Engineer: The starting design is a 91-residue minibinder against a nuclear transport factor 2 family protein from Pseudonocardiaceae.

Target: MMDTDEKRTAAHEAAVREIYVAFGSGDEAGFLSHIADDVHWETDWEDNWAQHADGPPHFIPIEAKSGVPTFFEIMSGYTFHDLQLVDVIPGPEKVVAQVKLDYTLPSGGRYRDEQLHLWTFGPEGTVIALRHFMDTAKLLAANRGEDTTATSR

Starting binder: SDEEIVAREAAEALAVISRLLIRSLKKGAKPPGNVVRLRFYLSAGYRLDVEINNKEGKVKITLTDPNGNKEEETIPYTVEALEKLLKRVEQ

Predicted structure:
């Protein structure tokens, strides 16, 4: 019989995989079904350059599930060339998704990177926090309009 | 056998994905981009890759064994094709 931590780990991995299927298919309601009402979306960062000044608009901090549709509205201005969920590294509370991304920002800049997404689950089995980790220098350059995938510098 | 376990794992992943994609299509959901790829690491070094190509309207499913040999199937990204896949993988 699987113990409570093993059961939570398996459920959280499945939920994260479903989140990326929902996002990749445009199923906003399916995506939101995994999100806690009081989610902390990108709000646990300190001194994160991506959230200040010239940062890309999709890193706005969101303190409630009702604000998460704003993230989808902002992302609708992006052109995703590729999104690849490479692996999911689950635990009983936190799950790390290894994600490769390639998109063009509204600025016209091009960003290709491998990111880690940290999903935190609460006792109800829904997501209570999300945090992105990425190459901030590359992302900020792309947000200014640079094609950061070019081979020449 | 390892092959039987892997086949079951792949079928389970495909069933979950198919149900979610069918739901999205029935809602008229608008995907954010051209291509989305999902990778599942299975038992015995096998790997399942599912590629949803929104631009071409296709879903490509690739099973790779530990030696790099691939079995591949492409279906239309439609409710009808996904329902057929779902029935097949659920036996």
């Amino acid at each position: 019989m699987m113990d409570t931590d093993e059961k939570r780990t398996a459920a959280h991995e499945a939920a994260v995989r479903e989140i990326y299927v929902a996002f990749g298919s445009g199923d906003e309601a399916g995506f939101l079904s995994h999100i806690a009402d009081d989610v902390h979306w990108e709000t646990d960062w300190e001194d994160n350059w991506a959230q200040h000044a010239d940062g890309p608009p999709h890193f706005i901090p969101i303190e409630a599930k009702s604000g998460v549709p704003t993230f989808f509205e902002i992302m609708s201005g992006y052109t995703f060339h590729d999104l690849q969920l490479v692996d999911v590294i689950p635990g009983p509370e936190k799950v790390v998704a290894q994600v490769k991304l390639d998109y063009t920002l509204p600025s016209g800049g091009r960003y290709r990177d491998e990111q880690l997404h940290l999903w935190t689950f609460g006792p109800e089995g829904t997501v209570i926090a999300l945090r992105h980790f990425m190459d901030t220098a590359k992302l900020l350059a792309a947000n200014r309009g640079e094609d950061t995938t070019a081979t020449s510098r | 056998s390892d092959e039987e376990i892997v086949a079951r794992e792949a079928a389970e992943a495909l069933a979950v994905i198919s149900r979610l994609l069918i739901r999205s299509l029935k809602k008229g959901a608008k995907p954010p981009g051209n291509v989305v790829r999902l990778r599942f690491y299975l038992s015995a070094g096998y790997r399942l890759d599912v590629e949803i190509n929104n631009k071409e309207g296709k879903v490509k499913i690739t099973l790779t064994d530990p030696n790099g040999n691939k079995e591949e199937e492409t279906i239309p990204y439609t409710v009808e094709a996904l329902e057929k896949l779902l029935k097949r993988v659920e036996q």

How does it sit?

Analyst: The binder's first strand pairs with the target's strand through backbone hydrogen bonds to Leu83 and Leu85. Its first helix lies against target Glu18, Val21, Ser25 and Asp27, and the intervening loop covers target Phe23 to Gly26. All structures and outcomes here are computed predictions, with nothing measured experimentally. Each mutant is compared with the parent, the best design so far.

Engineer: Binder Leu20, in the helix, rests against target Glu18 and Val21. What does Leu20Phe do?

Analyst: It is predicted to be damaging. The mutant has no reliable placement, so crowding by the larger ring is only a guess.

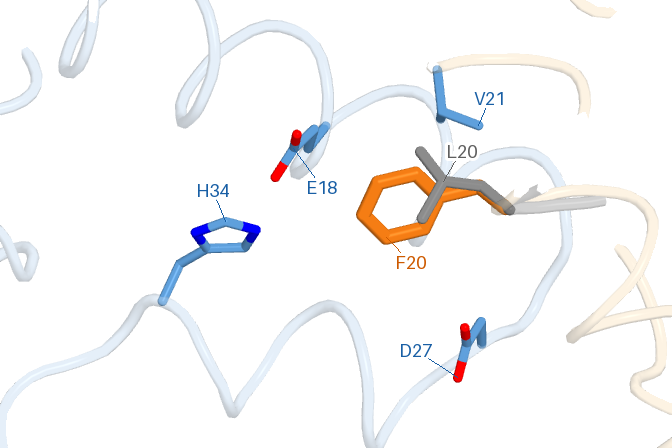
Leu20Phe near target Glu18 and Val21, with the old side chain gray, the new one orange and target residues blue. The close-ups each come from a single predicted structure, whose polar contacts are dashed; a bond that most other predictions lack is treated as absent in the text.

Engineer: On the binder's strand, Arg37 forms a salt bridge with target Asp82, touches Gln84 and pairs with the Leu83 and Leu85 backbone. What about Arg37Tyr?

Analyst: It ranks lower, and its docking is uncertain. Tyrosine lacks the positive charge that suits Asp82, which may be the cost.

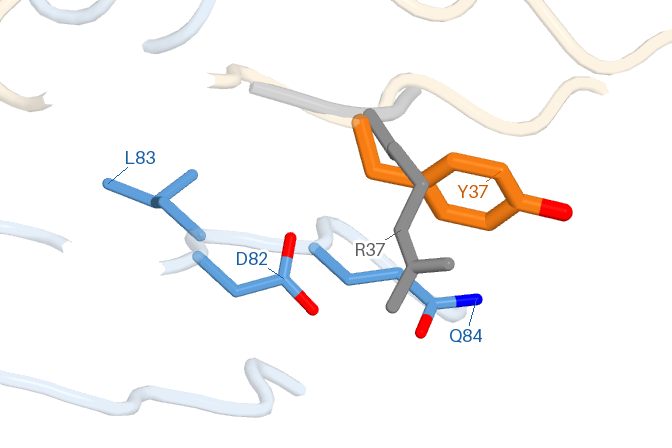
Arg37Tyr laid onto the parent's pose, beside target Asp82, Leu83 and Gln84.

Engineer: Ser24Gln changes a binder helix residue that hydrogen-bonds to target Ser25. How does it fare?

Analyst: It comes out behind in the prediction. No dependable pose emerges, but glutamine may be too long to preserve that bond.

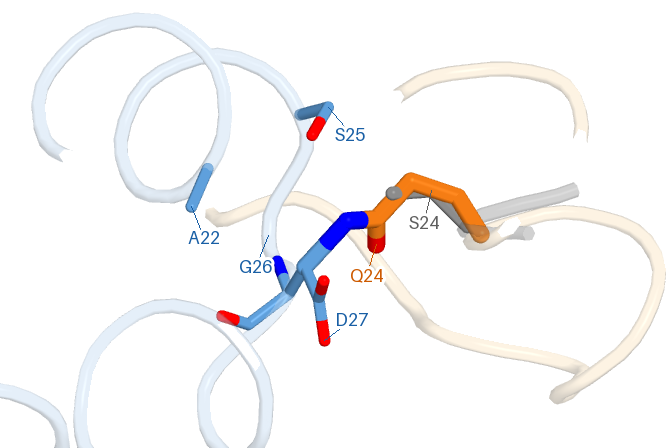
Ser24Gln with target Ala22, Ser25, Gly26 and Asp27.

Engineer: And Ser24Tyr, replacing the same partner of target Ser25?

Analyst: That is expected to hurt too, again leaving the placement unresolved. Both replacements are larger than serine, which suggests limited room.

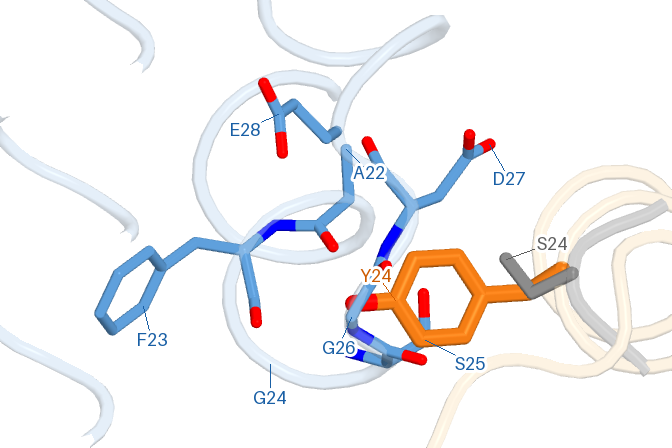
Ser24Tyr overlaid on the parent's pose, with target Ala22 through Glu28.

Engineer: In the binder's loop, Pro32 touches target Phe23 and Gly24. What happens with Pro32Met?

Analyst: It is predicted to be advantageous and becomes the parent. Methionine keeps those contacts, reaches target Phe72 and Phe80, and adds a backbone hydrogen bond to Gly24, although binder Pro31 eases off target Ser25. The flexible, nonpolar chain probably suits this aromatic cluster, and replacing proline also frees a backbone NH.

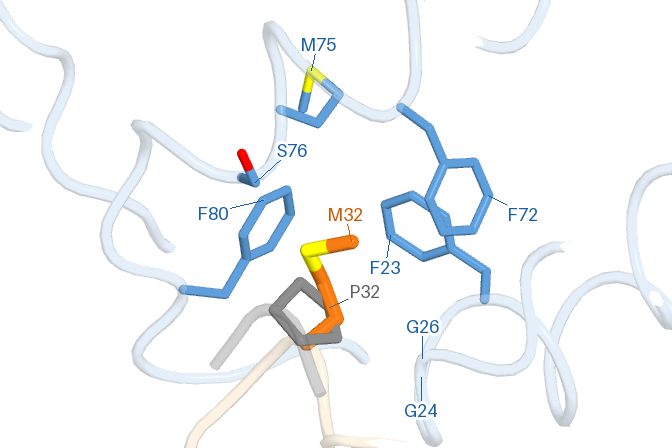
Pro32Met among target Phe23, Gly24, Phe72 and Phe80.

Engineer: Binder Val16, in the helix, has no consistent contact with the target. What about Val16Met?

Analyst: It ranks far higher and is carried forward. Met16 lies against target Arg17 and Glu18. Its extra length likely spans a gap that valine cannot, and even charged residues offer carbon-rich stems for packing.

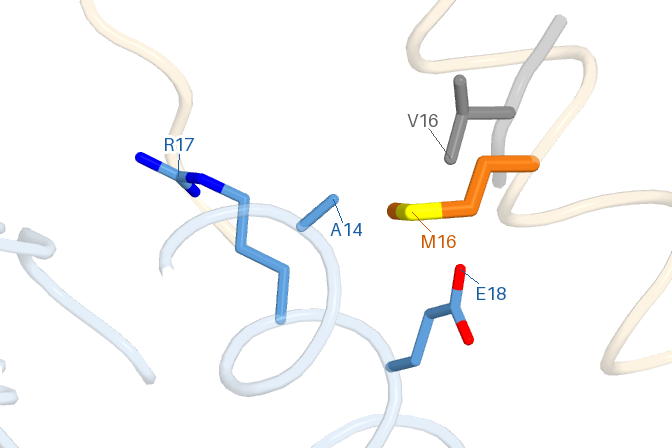
Val16Met beside target Ala14, Arg17 and Glu18.

Engineer: Ala29 in the binder's loop sits against target Gly26. How does Ala29His do?

Analyst: It is predicted to be tolerated, without a gain, so alanine stays. Histidine touches target Gly26 and Asp27, while binder Lys27 loses its salt bridge to Asp27. The effects may cancel.

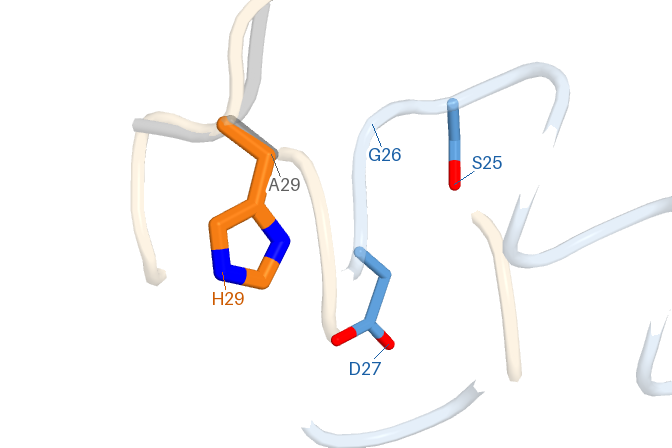
Ala29His with target Ser25, Gly26 and Asp27.

Engineer: Binder Arg39, on the strand, hydrogen-bonds through its backbone to target Arg17 and Leu85 and touches Val86. What does Arg39Glu do?

Analyst: It comes out far behind in the prediction. Those contacts all persist, and a hydrogen bond to target Gln84 appears, so the contacts do not explain it. One possibility is repulsion from a target strand already carrying Asp82 and Asp87.

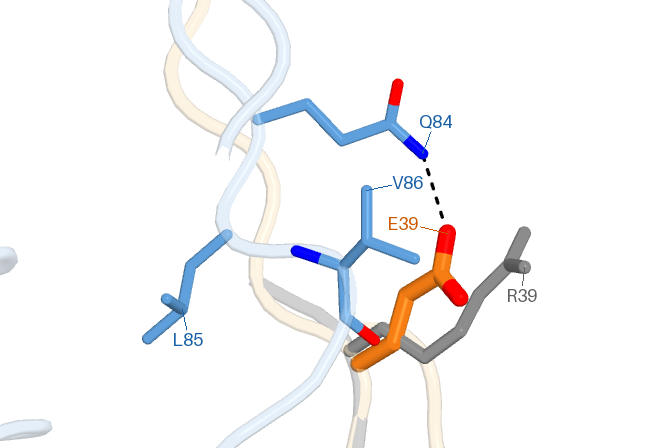
Arg39Glu beside target Gln84, Leu85 and Val86.

Engineer: Val35 on the binder's strand pairs with the backbone of target Leu83. And Val35Ile?

Analyst: It ranks about level and is not kept. Isoleucine retains the bond and touches target Asp82. Both side chains are branched and suit strands, so they probably support the pairing equally.

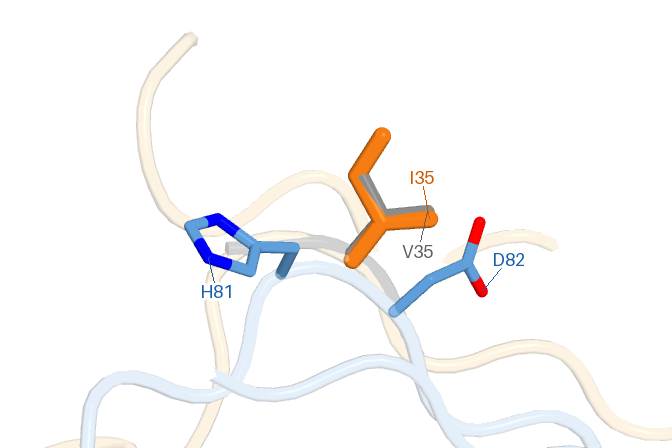
Val35Ile near target His81 and Asp82.

Engineer: Asn54, in another binder loop, only grazes target Gly24. Does Asn54Thr matter?

Analyst: It is expected to hurt. Threonine makes no lasting target contact, while binder Leu21 gains contact with target Val21, and binder Met32 with target Met75. These shifts give no clear reason for the decline.

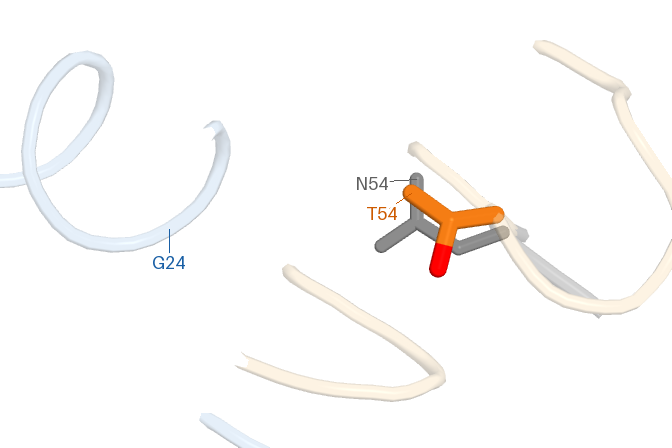
Asn54Thr with target Gly24.

Engineer: Lys27Met replaces the binder helix residue that forms a salt bridge with target Asp27. What follows?

Analyst: The prediction is essentially unchanged, and lysine stays. Methionine still leans on Asp27, suggesting that packing can stand in for this charge pair.

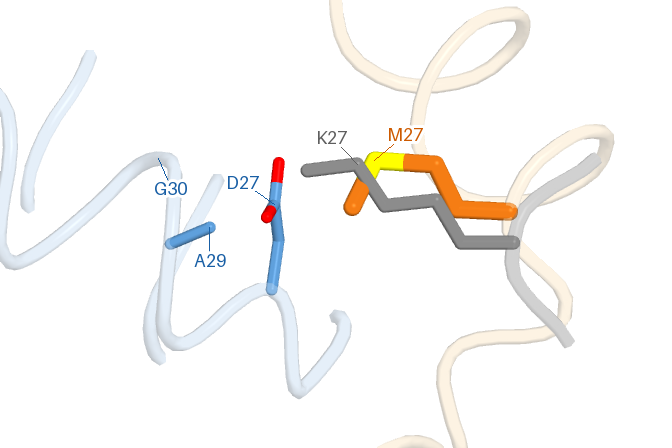
Lys27Met beside target Asp27, Ala29 and Gly30.

Engineer: In the current parent, strand residue Val36 touches target Gly24. What about Val36Leu?

Analyst: It comes out ahead in the prediction and joins Met16 and Met32 in the parent. Leucine contacts both target Gly24 and Leu83, and binder Arg37 gains packing against target Asp82. The longer nonpolar side chain probably fills the space between the target's helix and strand better.

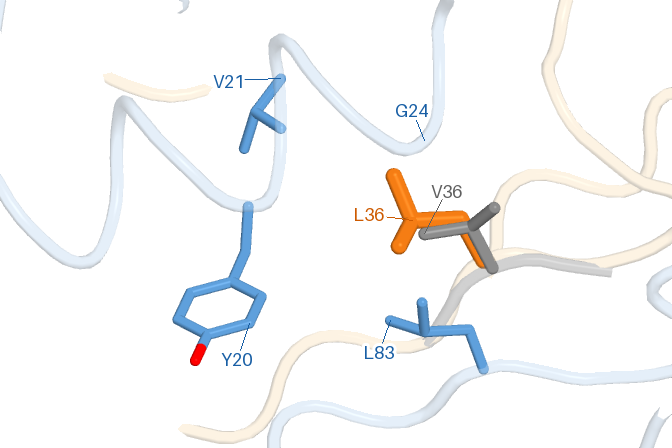
Val36Leu among target Tyr20, Val21, Gly24 and Leu83.

Engineer: Binder loop residue Pro31 now just brushes target Gly24, Ser25 and Gly26. How does Pro31Tyr fare?

Analyst: It is predicted to be strongly damaging. Tyrosine packs against target Gly24 and Ser25, with a backbone hydrogen bond to Ser25. However, binder Met32 trades packing on target Gly24 for Met75, and binder Asn34 and Val35 lose packing on target His81 and Asp82. Proline's rigidity may keep its neighbors in position.

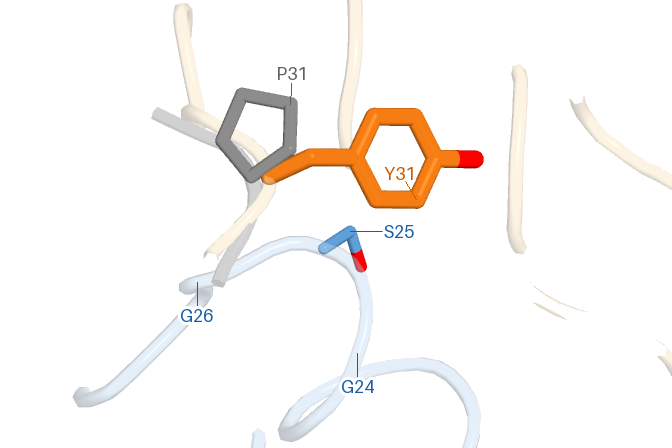
Pro31Tyr with target Gly24, Ser25 and Gly26.

Engineer: Tyr41 on the binder's strand rests on target Asp87. What does Tyr41Arg give?

Analyst: A predicted tie, so tyrosine remains. Arginine forms a salt bridge with Asp87, which perhaps only compensates for the ring's lost packing.

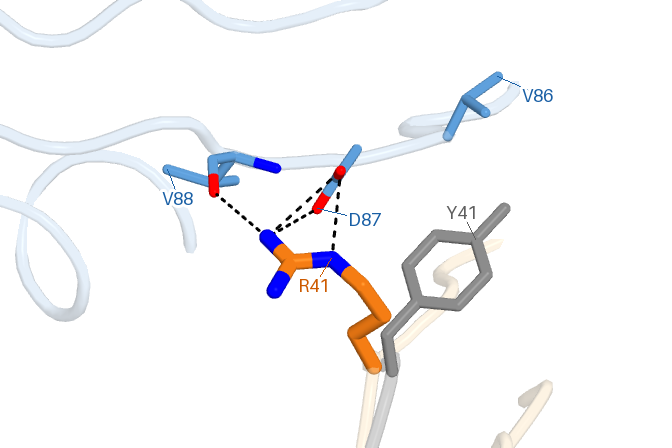
Tyr41Arg beside target Val86, Asp87 and Val88.

Engineer: Binder Leu36 sits against target Gly24 and Leu83. What about Leu36Lys?

Analyst: It ranks far lower, with no trustworthy pose. A likely cause is the cost of taking a charge out of water into a nonpolar site.

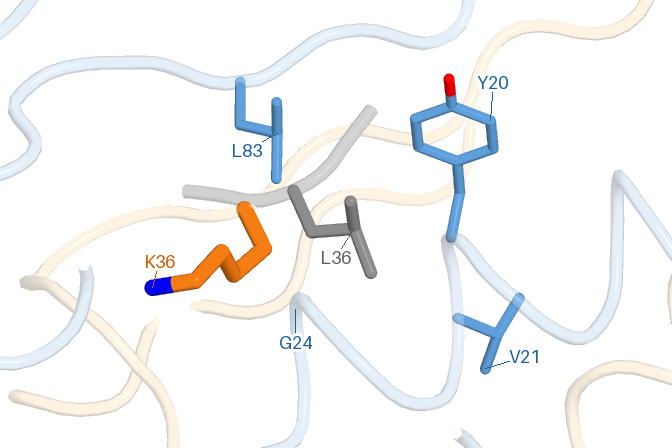
Leu36Lys with target Tyr20, Val21, Gly24 and Leu83.

Engineer: Gly33Ala + Leu36Glu changes that same leucine and a binder loop glycine that skims target Gly24 and Phe80. How does the pair do?

Analyst: It is expected to hurt badly. Ala33 hardly reaches target Phe80, and Glu36 has no stable contact. Binder Ser24, Lys27 and Ala29 also lose their interactions with target Ser25, Asp27 and Gly26, respectively. Charge at position 36 is a plausible cause, given the lysine mutant, but neither substitution is isolated here.

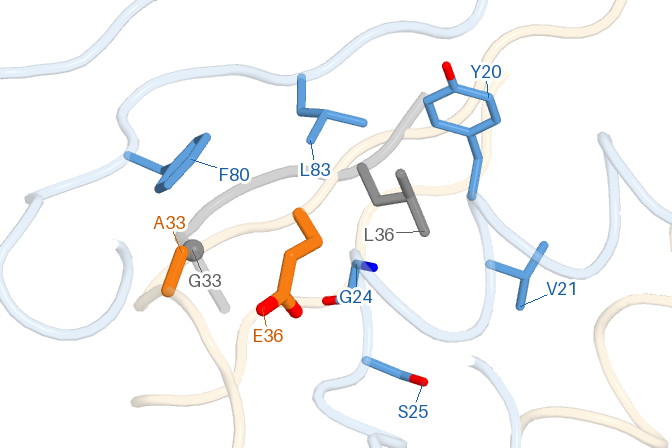
Gly33Ala + Leu36Glu near target Val21, Gly24, Phe80 and Leu83.

Engineer: In the binder's loop, Met32 contacts target Phe23, Gly24, Phe72 and Phe80, while Asn34 bonds to the backbone of target Phe80 and touches His81. What about Met32Asn + Asn34Met?

Analyst: This mutant comes out behind in the prediction. Asn32 only grazes target Phe23 and Gly24, while Met34 packs against both, plus Phe80 and Leu83, without the old backbone bond. Other contacts shift in both directions. Moving the methionine apparently fails to replace what the original pair provides, though their separate effects are unknown.

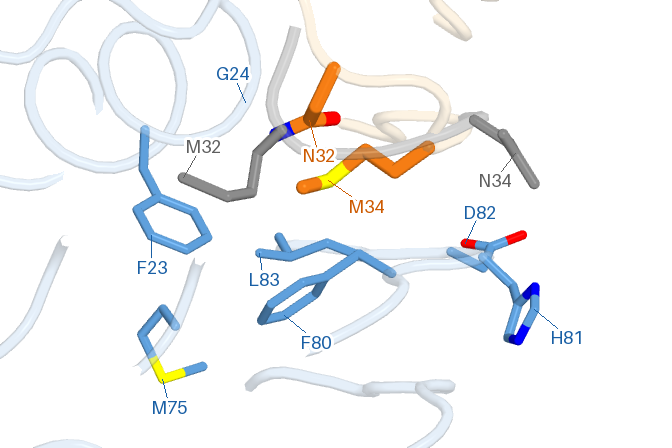
Met32Asn + Asn34Met among target Phe23, Gly24, Phe80, His81 and Leu83.

Engineer: Binder Gly33 lightly touches target Gly24 and Phe80, and binder Asn54 now has no persistent contact. What does Gly33Val + Asn54Phe do in these loops?

Analyst: It is expected to help and becomes the parent. Val33 packs against target Gly24, Phe80 and Leu83, and Phe54 covers target Gly24 and Ser25. Binder Met32 swaps target Phe80 for Met75, binder Val35 gains a backbone bond to target His81, and binder Leu36 leaves target Gly24. Because glycine has no side chain, nonpolar groups can probably close in over that spot, but neither substitution can be credited alone.

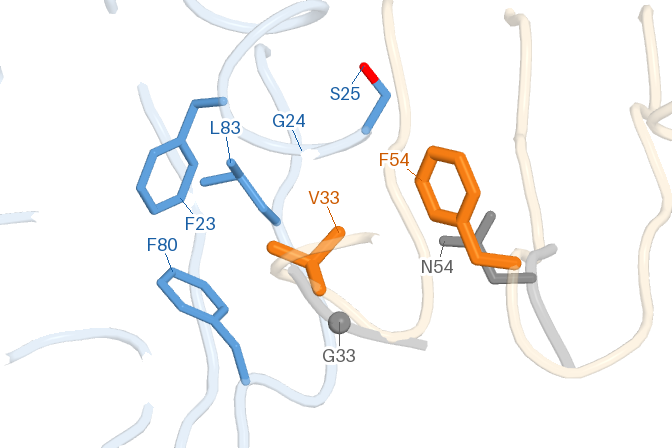
Gly33Val + Asn54Phe with target Gly24, Ser25, Phe80 and Leu83.

Engineer: Which design ranks highest overall?

Analyst: The one carrying Val16Met + Pro32Met + Gly33Val + Val36Leu + Asn54Phe. It ranks far above the start, with a confidently predicted interface.

Its sequence: SDEEIVAREAAEALAMISRLLIRSLKKGAKPMVNVLRLRFYLSAGYRLDVEINFKEGKVKITLTDPNGNKEEETIPYTVEALEKLLKRVEQ

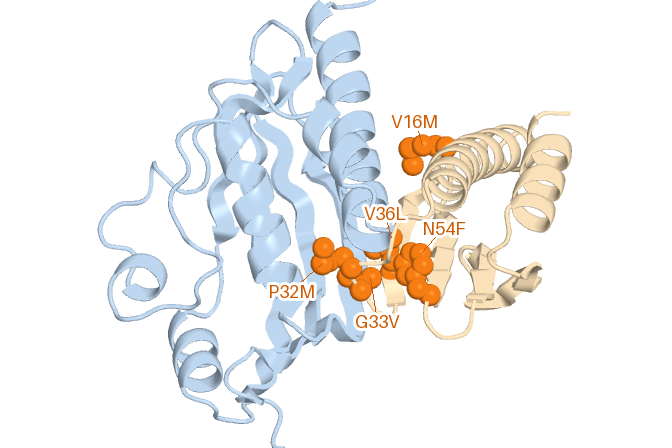
The final complex, with the target pale blue, the binder pale orange and side chains that differ from the start as orange spheres.

Engineer: What does this target want from a binder?

Analyst: The predictions favor backbone pairing from binder Asn34, Val35, Arg37 and Arg39 to the target strand between Phe80 and Leu85, with nonpolar packing alongside. That means a long side chain at binder 16 for target Arg17 and Glu18, methionine at 32 for the target's aromatic cluster, and leucine at 36 for target Leu83. Valine at 33 and phenylalanine at 54 are favored together, over target Gly24.

They also favor keeping binder Leu20 against target Val21, a small hydrogen-bonding serine at 24, proline at 31, and arginines at 37 and 39. Binder positions 27, 29, 35 and 41 tolerate the alternatives tried, so an extra contact or salt bridge need not improve predicted binding. The changes to avoid, by these predictions, are added bulk at 20 or 24, tyrosine at 31 or 37, threonine at 54, charge at 36 and an acidic side chain at 39.